Scientist: The target is an RHS repeat domain-containing protein from Oceanospirillum beijerinckii, possibly just one domain of it.

Its sequence is: MQVQTNQQLPVSFRYDAQGRISQRITHLEDSEKPNIRTWYYDDNGEQPVRIQWEDGTSSQFEYDVEGNLVSTVNPAGHSERYQYGAFDKLIQSTDPLGASTFYFYNKEGEFSGVANS

The starting nanobody is: DVQLQESGGGSVQAGGSLTLSCTASGLIFDFNIMGWYRQAPGKERELIATITPRGRPSYKDSVQGRFIITRDNTGDNTKSTVTLQMNRLKPEDTAVYYCNTFDLLSKKETWGQGTRVTVSS

Modelled complex:
Amino acid sequence: MQVQTNQQLPVSFRYDAQGRISQRITHLEDSEKPNIRTWYYDDNGEQPVRIQWEDGTSSQFEYDVEGNLVSTVNPAGHSERYQYGAFDKLIQSTDPLGASTFYFYNKEGEFSGVANS
Amino acid sequence: DVQLQESGGGSVQAGGSLTLSCTASGLIFDFNIMGWYRQAPGKERELIATITPRGRPSYKDSVQGRFIITRDNTGDNTKSTVTLQMNRLKPEDTAVYYCNTFDLLSKKETWGQGTRVTVSS
């Protein structure tokens, strides 16, 4: 007999001593192992420096002294660097080979397109 | 899929205040820049305020000092609430106000449906 129900899976959250989200736990009906996403922080930081995804892979994040995200490393090990313009909007991302993607906004601030170098 | 719901619009006399809210749901918002745009009758939609994931705001000059954008990501990271406190409202603030988000990782932009604000003299 094959029984599969499309029921809503329970989700719970854990927090560290500073009240920052540290885990998102999704319980699976037919499994002893839940899916877990984990956030890691520097001691006094409010922004994650690493997230471990439910599949066990990780991403890493770096910030400047103003808290802007300046670098990511994805699960495949590919990094990107970011630059920002007015209103803290993303204007450029750059891969490790120096190839850039540019993000454009019209004079009223709406996103209007991208271009690659 | 990300969804945005604006609320708090309405009519007010000049000099009054309104608070707009935008609830973003459906994703965890660690890397989203949130913003408010407005479109006055007969004009193009314009960006008026943004707020970074850490809560750093930026404002268009025409609203600086009168509008305050804040953000609450506490608790359940599957929702993010952004508010716009609008003080000392003027008739030229009459517009439909749109909530917007941009995800720094996916590079995707999402818009709300808008909420109308009318400021009468």
């Amino acid at each position: 007999m094959q029984v599969q129900t499309n029921q809503q899976l329970p989700v719970s959250f854990r927090y560290d001593a500073q009240g920052r989200i540290s885990q998102r736990i999704t319980h699976l009906e037919d499994s002893e192992k839940p899916n877990i996403r984990t956030w890691y922080y520097d001691d006094n930081g409010e922004q994650p420096v690493r997230i471990q995804w439910e599949d066990g892979t990780s991403s890493q994040f770096e910030y400047d002294v103003e808290g802007n995200l300046v670098s990511t490393v994805n699960p495949a090990g590919h990094s990107e660097r970011y630059q920002y313009g007015a209103f803290d909007k993303l204007i450029q991302s750059t891969d490790p080979l120096g190839a850039s993607t540019f993000y454009f906004y019209n004079k009223e601030g709406e996103f209007s397109g991208v271009a690659n170098s | 899929d990300v969804q945005l719901q604006e609320s708090g619009g309405g009519s007010v006399q000049a000099g009054g205040s309104l608070t707009l809210s935008c609830t973003a749901s459906g994703l965890i918002f660690d890397f989203n820049i949130m913003g408010w745009y407005r479109q006055a009758p007969g004009k193009e939609r314009e960006l008026i305020a943004t707020i970074t994931p850490r809560g750093r705001p930026s404002y268009k000059d025409s609203v600086q000092g009168r509008f305050i954008i804040t953000r609450d990501n506490t608790g359940d990271n599957t929702k993010s609430t952004v508010t716009l406190q609008m003080n000392r409202l003027k008739p030229e603030d009459t517009a439909v106000y749109y909530c917007n988000t941009f995800d720094l990782l996916s590079k995707k932009e999402t818009w709300g449906q808008g909420t109308r604000v009318t400021v009468s003299s």

What is the site like?

Colleague: It spans strands bearing hydrophobic target residues such as Phe61, Tyr84 and Leu90, and loops bearing Glu66, Phe87 and Glu110. Numbering is sequential along each chain rather than by an antibody scheme. All structures and effects on binding here are computed, and none has been tested experimentally.

Scientist: With that nanobody as the baseline, what does I33F/F102E do? Its Ile33, in CDR1, grazes target Asp88 and Lys89, and its Phe102, in CDR3, rests on target Leu90.

Colleague: The mutant ranks far worse, with no reliable pose. A charge beside a leucine is probably unfavorable, though the added bulk at 33 could also contribute.

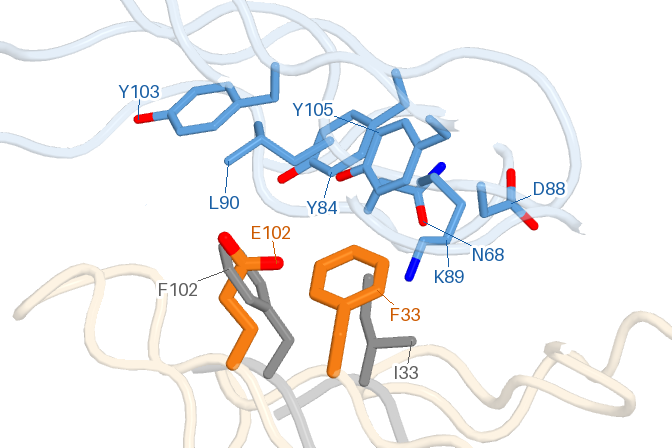
I33F/F102E near target Asp88, Lys89 and Leu90, with old side chains gray, new ones orange and target residues blue. Only one of the repeated predictions is pictured each time, with dashes for its possible hydrogen bonds; the text follows the consensus of the predictions, so the two can differ.

Scientist: And R54H/Y59F, in CDR2? Binder Arg54 lies against target Gln47, while binder Tyr59 only brushes target Phe87.

Colleague: Predicted affinity is much lower. His54 hardly reaches Gln47, and Phe59 has no lasting target contact. Such small changes don't readily explain so large a drop.

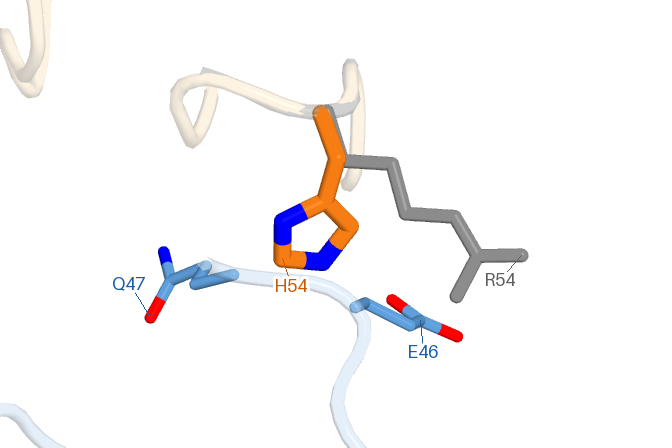
R54H near target Glu46 and Gln47, with the old binder laid onto the new pose.

Scientist: What about T50A/F102K? Besides Phe102, this replaces CDR2's Thr50, which sits against target Phe87 and hydrogen-bonds to its backbone.

Colleague: It ranks far worse and has no dependable pose. Alanine lacks threonine's hydroxyl, and lysine brings a charge toward target Leu90, so either could be responsible.

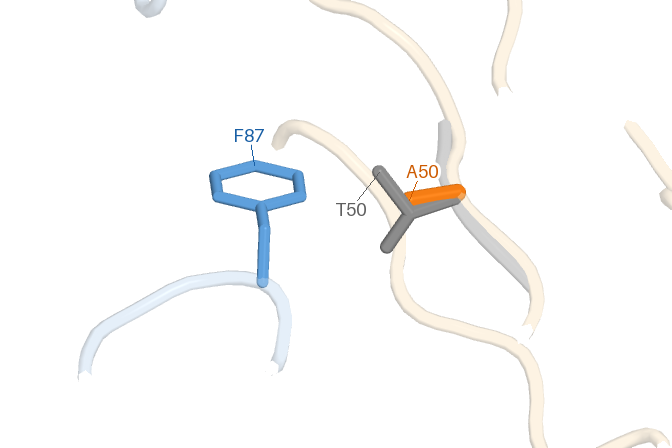
T50A near target Phe87, with the mutant laid onto the baseline's pose.

Scientist: R54N/K107G changes the residue on target Gln47 and CDR3's Lys107, which forms a salt bridge with target Glu80 and leans on Leu90. How does it fare?

Colleague: Far worse in the ranking, with its placement uncertain. Glycine can supply neither of lysine's contacts and may loosen the loop, but the shorter side chain at 54 could matter too.

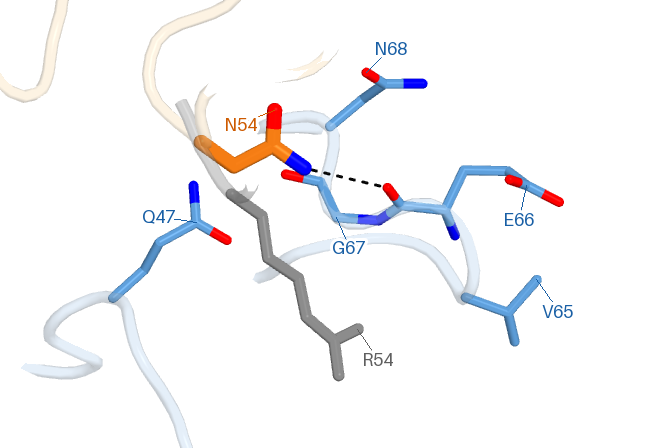
R54N near target Gln47, Glu66 and Asn68.

Scientist: What happens with F31V/I33E? In CDR1, Phe31 nestles among target Ile51, Phe61 and Leu69, and Ile33 makes its light contact with target Asp88 and Lys89.

Colleague: Predicted affinity is far lower. Glu33 gains a salt bridge to target Lys89, but Val31 merely skims target Gln47. The pose shifts, binder Phe29 moves onto target Ile51 and Phe61, and framework Tyr37 loses its hydrogen bonds to the target. Valine is probably too small for that hydrophobic patch, and the salt bridge does not rescue the pair.

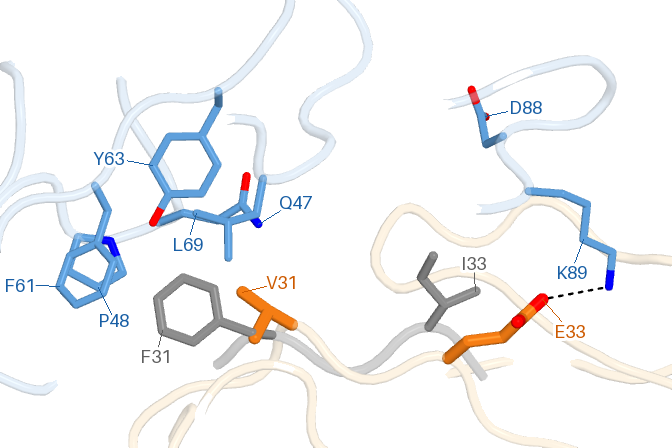
F31V/I33E near target Gln47, Phe61, Leu69 and Lys89.

Scientist: How about R54Q/R56P? Along with Arg54, it changes CDR2's Arg56, which hydrogen-bonds to target Asn68 and pairs with Asp88.

Colleague: This ranks far worse, and no trustworthy pose emerges. Removing both positive charges beside an acidic surface is a likely cause, and proline may also distort the loop.

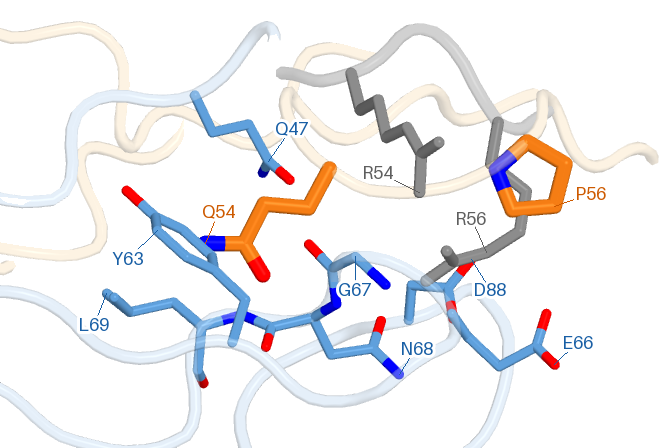
R54Q/R56P near target Gln47, Asn68 and Asp88, with the mutant laid onto the baseline's pose.

Scientist: And R54H/L104I? Arg54 touches target Gln47, and CDR3's Leu104 sits on target Leu69 and Tyr84.

Colleague: The ranking is about the same, so the baseline stays. His54 meets target Gln47 and Gly67, Ile104 lies on target Tyr82 and Tyr84, and binder Leu105 leaves target Phe61. Histidine seems tolerable here, which casts suspicion on Y59F earlier, unless Ile104 is compensating.

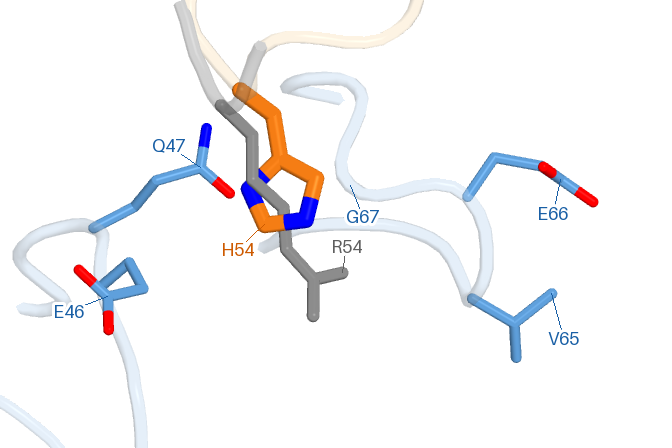
R54H near target Glu46, Gln47 and Gly67.

Scientist: What does T50P/L105T do? Thr50 holds target Phe87, and CDR3's Leu105 contacts target Phe61.

Colleague: The mutant ranks much worse and cannot be placed with confidence. Proline removes the hydroxyl and may strain the backbone, while threonine offers Phe61 less hydrophobic surface.

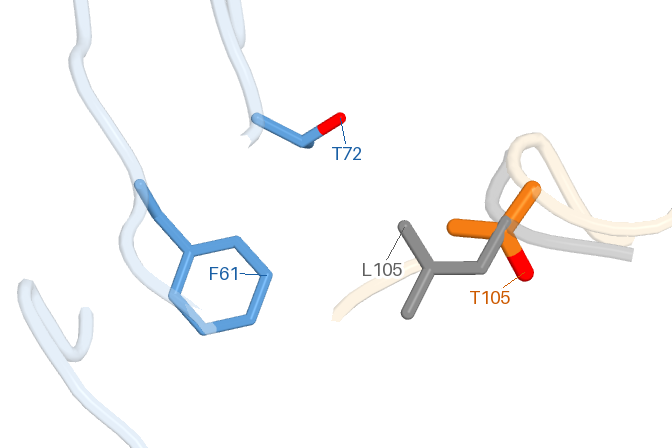
L105T near target Phe61 and Thr72, with the mutant laid onto the baseline's pose.

Scientist: Then F31W/S58Y? Phe31 occupies the hydrophobic patch, and CDR2's Ser58 adjoins target Phe87.

Colleague: Predicted affinity falls sharply. Trp31 keeps target Ile51 and Phe61 and hydrogen-bonds to Tyr63, but loses Leu69. Tyr58 covers target Phe87 and Asp88. Meanwhile binder Arg54, Arg56 and Leu105 lose their contacts with target Gln47, Asn68 and Phe61, respectively. The larger rings may be displacing their neighbors.

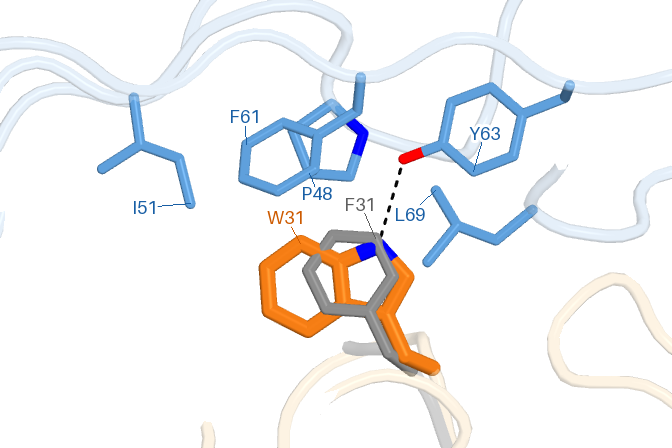
F31W near target Ile51, Phe61, Tyr63 and Leu69.

Scientist: What about I33L/T52R? Ile33 grazes target Asp88 and Lys89, and CDR2's Thr52 rests against that same aspartate.

Colleague: It ranks better and becomes the baseline. Leu33 settles onto both target residues. Arg52 forms a salt bridge with Asp88 and hydrogen-bonds to target Asn68 and the Glu66 backbone, while binder Arg56 gives up its Asn68 bond. Binder Leu104 also reaches target Leu90. A long, positive side chain plausibly suits this acidic spot, though the mutations share the credit.

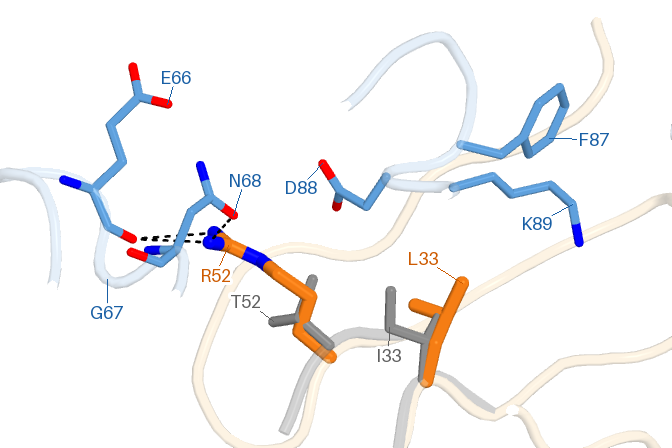
I33L/T52R near target Glu66, Asn68, Asp88 and Lys89.

Scientist: From there, how does L33Q/L104K fare? Leu33 lies on target Asp88 and Lys89, and Leu104 now touches target Leu69, Tyr82, Tyr84 and Leu90.

Colleague: Far worse than the new baseline. Gln33 hydrogen-bonds to the backbone of target Phe87 and Asp88, but Lys104 retains only Tyr84. The polar contacts apparently fail to repay the lost hydrophobic packing.

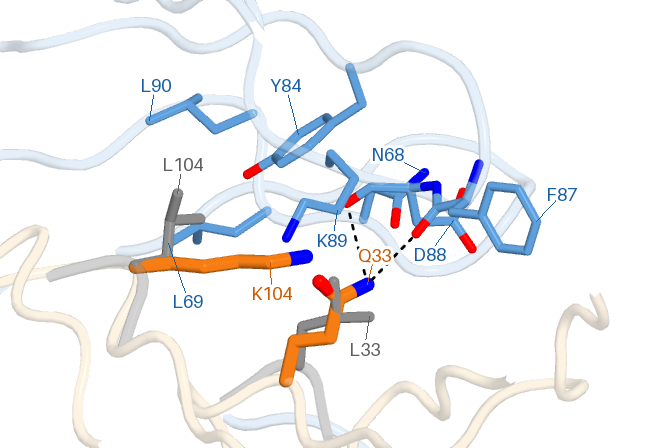
L33Q/L104K near target Tyr84, Phe87, Asp88 and Leu90.

Scientist: And L27Y/F102V? CDR1's Leu27 has no persistent target contact, while Phe102 rests on target Leu90.

Colleague: Predicted affinity is much lower, and neither new residue touches the target consistently. Valine is probably too short to reach Leu90. With the glutamate and lysine mutants, this suggests 102 needs size as well as hydrophobicity, although each carries another mutation.

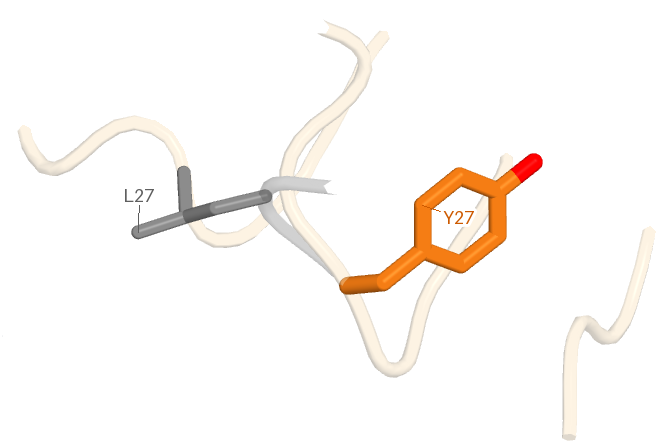
L27Y, with the old binder laid onto the new pose and no target residue close enough to draw.

Scientist: What of L27H/L33F, changing that same Leu27 and the leucine on target Asp88 and Lys89?

Colleague: It ranks far worse. His27 finds no stable contact, and Phe33 keeps Asp88 but trades Lys89 for target Tyr84. The ring may fit poorly, or replacing Leu27 may disturb CDR1 itself.

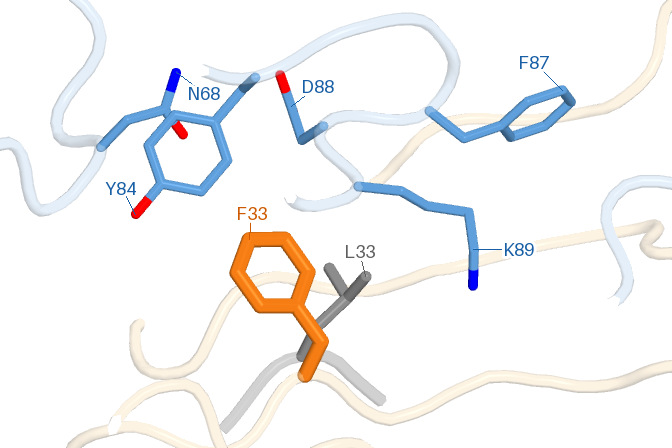
L33F near target Tyr84, Asp88 and Lys89.

Scientist: How does R54K/L104Y do? In this baseline Arg54 touches target Glu46 and Gln47, and Leu104 sits among the target's leucines and tyrosines.

Colleague: Predicted affinity is higher, and both mutations carry forward. Lys54 keeps its contacts and adds a hydrogen bond to the target's Glu46 backbone. Tyr104 gives up target Leu69 and Tyr82 but stays on Tyr84 and Leu90 and hydrogen-bonds to the Asp88 backbone. Binder Leu27 also reaches target Arg24. Adding backbone bonds while retaining key packing probably helps, but neither mutation is isolated.

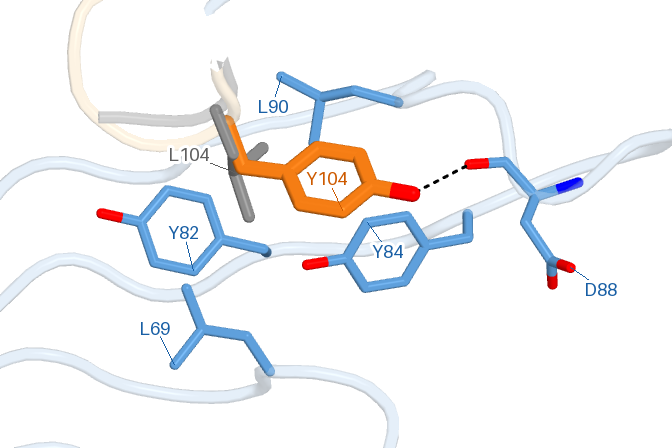
L104Y near target Tyr84, Asp88 and Leu90.

Scientist: And Y104T/K107S? That changes the tyrosine on target Tyr84, Asp88 and Leu90, and the lysine paired with target Glu80.

Colleague: The mutant ranks far worse. Thr104 touches only target Tyr82, and Ser107 just brushes target Tyr103. Binder Arg52 and Lys54 lose their bonds to the target backbone too. Short side chains likely leave Leu90 less covered and Glu80 without its partner.

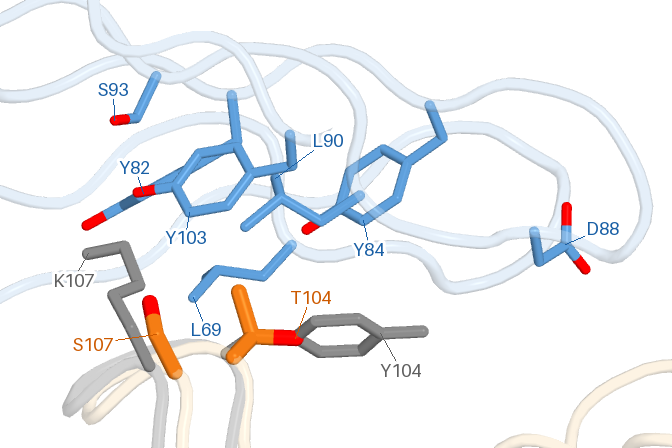
Y104T/K107S near target Tyr82, Tyr84, Leu90 and Tyr103.

Scientist: What about L33M/Y59H? Leu33 lies on target Asp88 and Lys89, and Tyr59 lightly touches target Phe87.

Colleague: It ranks worse, so it is not kept. Both new residues make much the same contacts, yet binder Leu27 leaves target Arg24 and Lys54 loses its backbone bond. The cause is unclear from the mutated residues' own contacts.

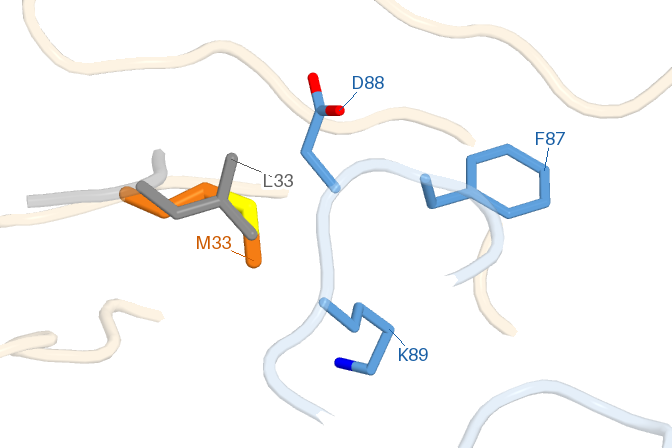
L33M near target Phe87, Asp88 and Lys89.

Scientist: Which design comes out best overall?

Colleague: The one carrying I33L/T52R/R54K/L104Y. It ranks far better than the start, and its predicted interface is confident.

Its sequence is: DVQLQESGGGSVQAGGSLTLSCTASGLIFDFNLMGWYRQAPGKERELIATIRPKGRPSYKDSVQGRFIITRDNTGDNTKSTVTLQMNRLKPEDTAVYYCNTFDYLSKKETWGQGTRVTVSS

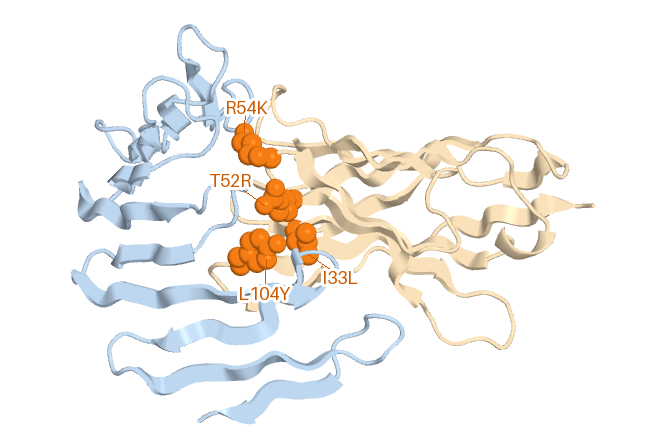
The final complex, with the target pale blue, the binder pale orange and side chains that differ from the start as orange spheres.

Scientist: So what does this target want from a binder?

Colleague: The predictions favor well-fitted hydrophobic side chains on its strands: binder Phe31 on target Ile51, Phe61 and Leu69, binder Phe102 on Leu90, and binder Tyr104 on Tyr84 and Leu90, with its extra backbone bond. Leucine suits binder position 33, and Thr50 supplies a hydrogen bond to the target's Phe87 backbone.

They also favor long, positive binder residues near acidic ones: Arg52, Lys54 and Arg56 facing target Glu46, Glu66 and Asp88, and Lys107 facing target Glu80. Framework Tyr37, Arg45 and Leu47, never mutated here, hold the target's loop from Glu108 to Glu110.

Since mutations always come in pairs, individual blame is tentative. Still, the predictions argue against charged or small residues at binder positions 102 and 104, resizing Phe31, shortening Lys107, and putting proline at 50 or 56. They also discourage assuming that Leu27 and Tyr59 are free to change just because they make little contact with the target.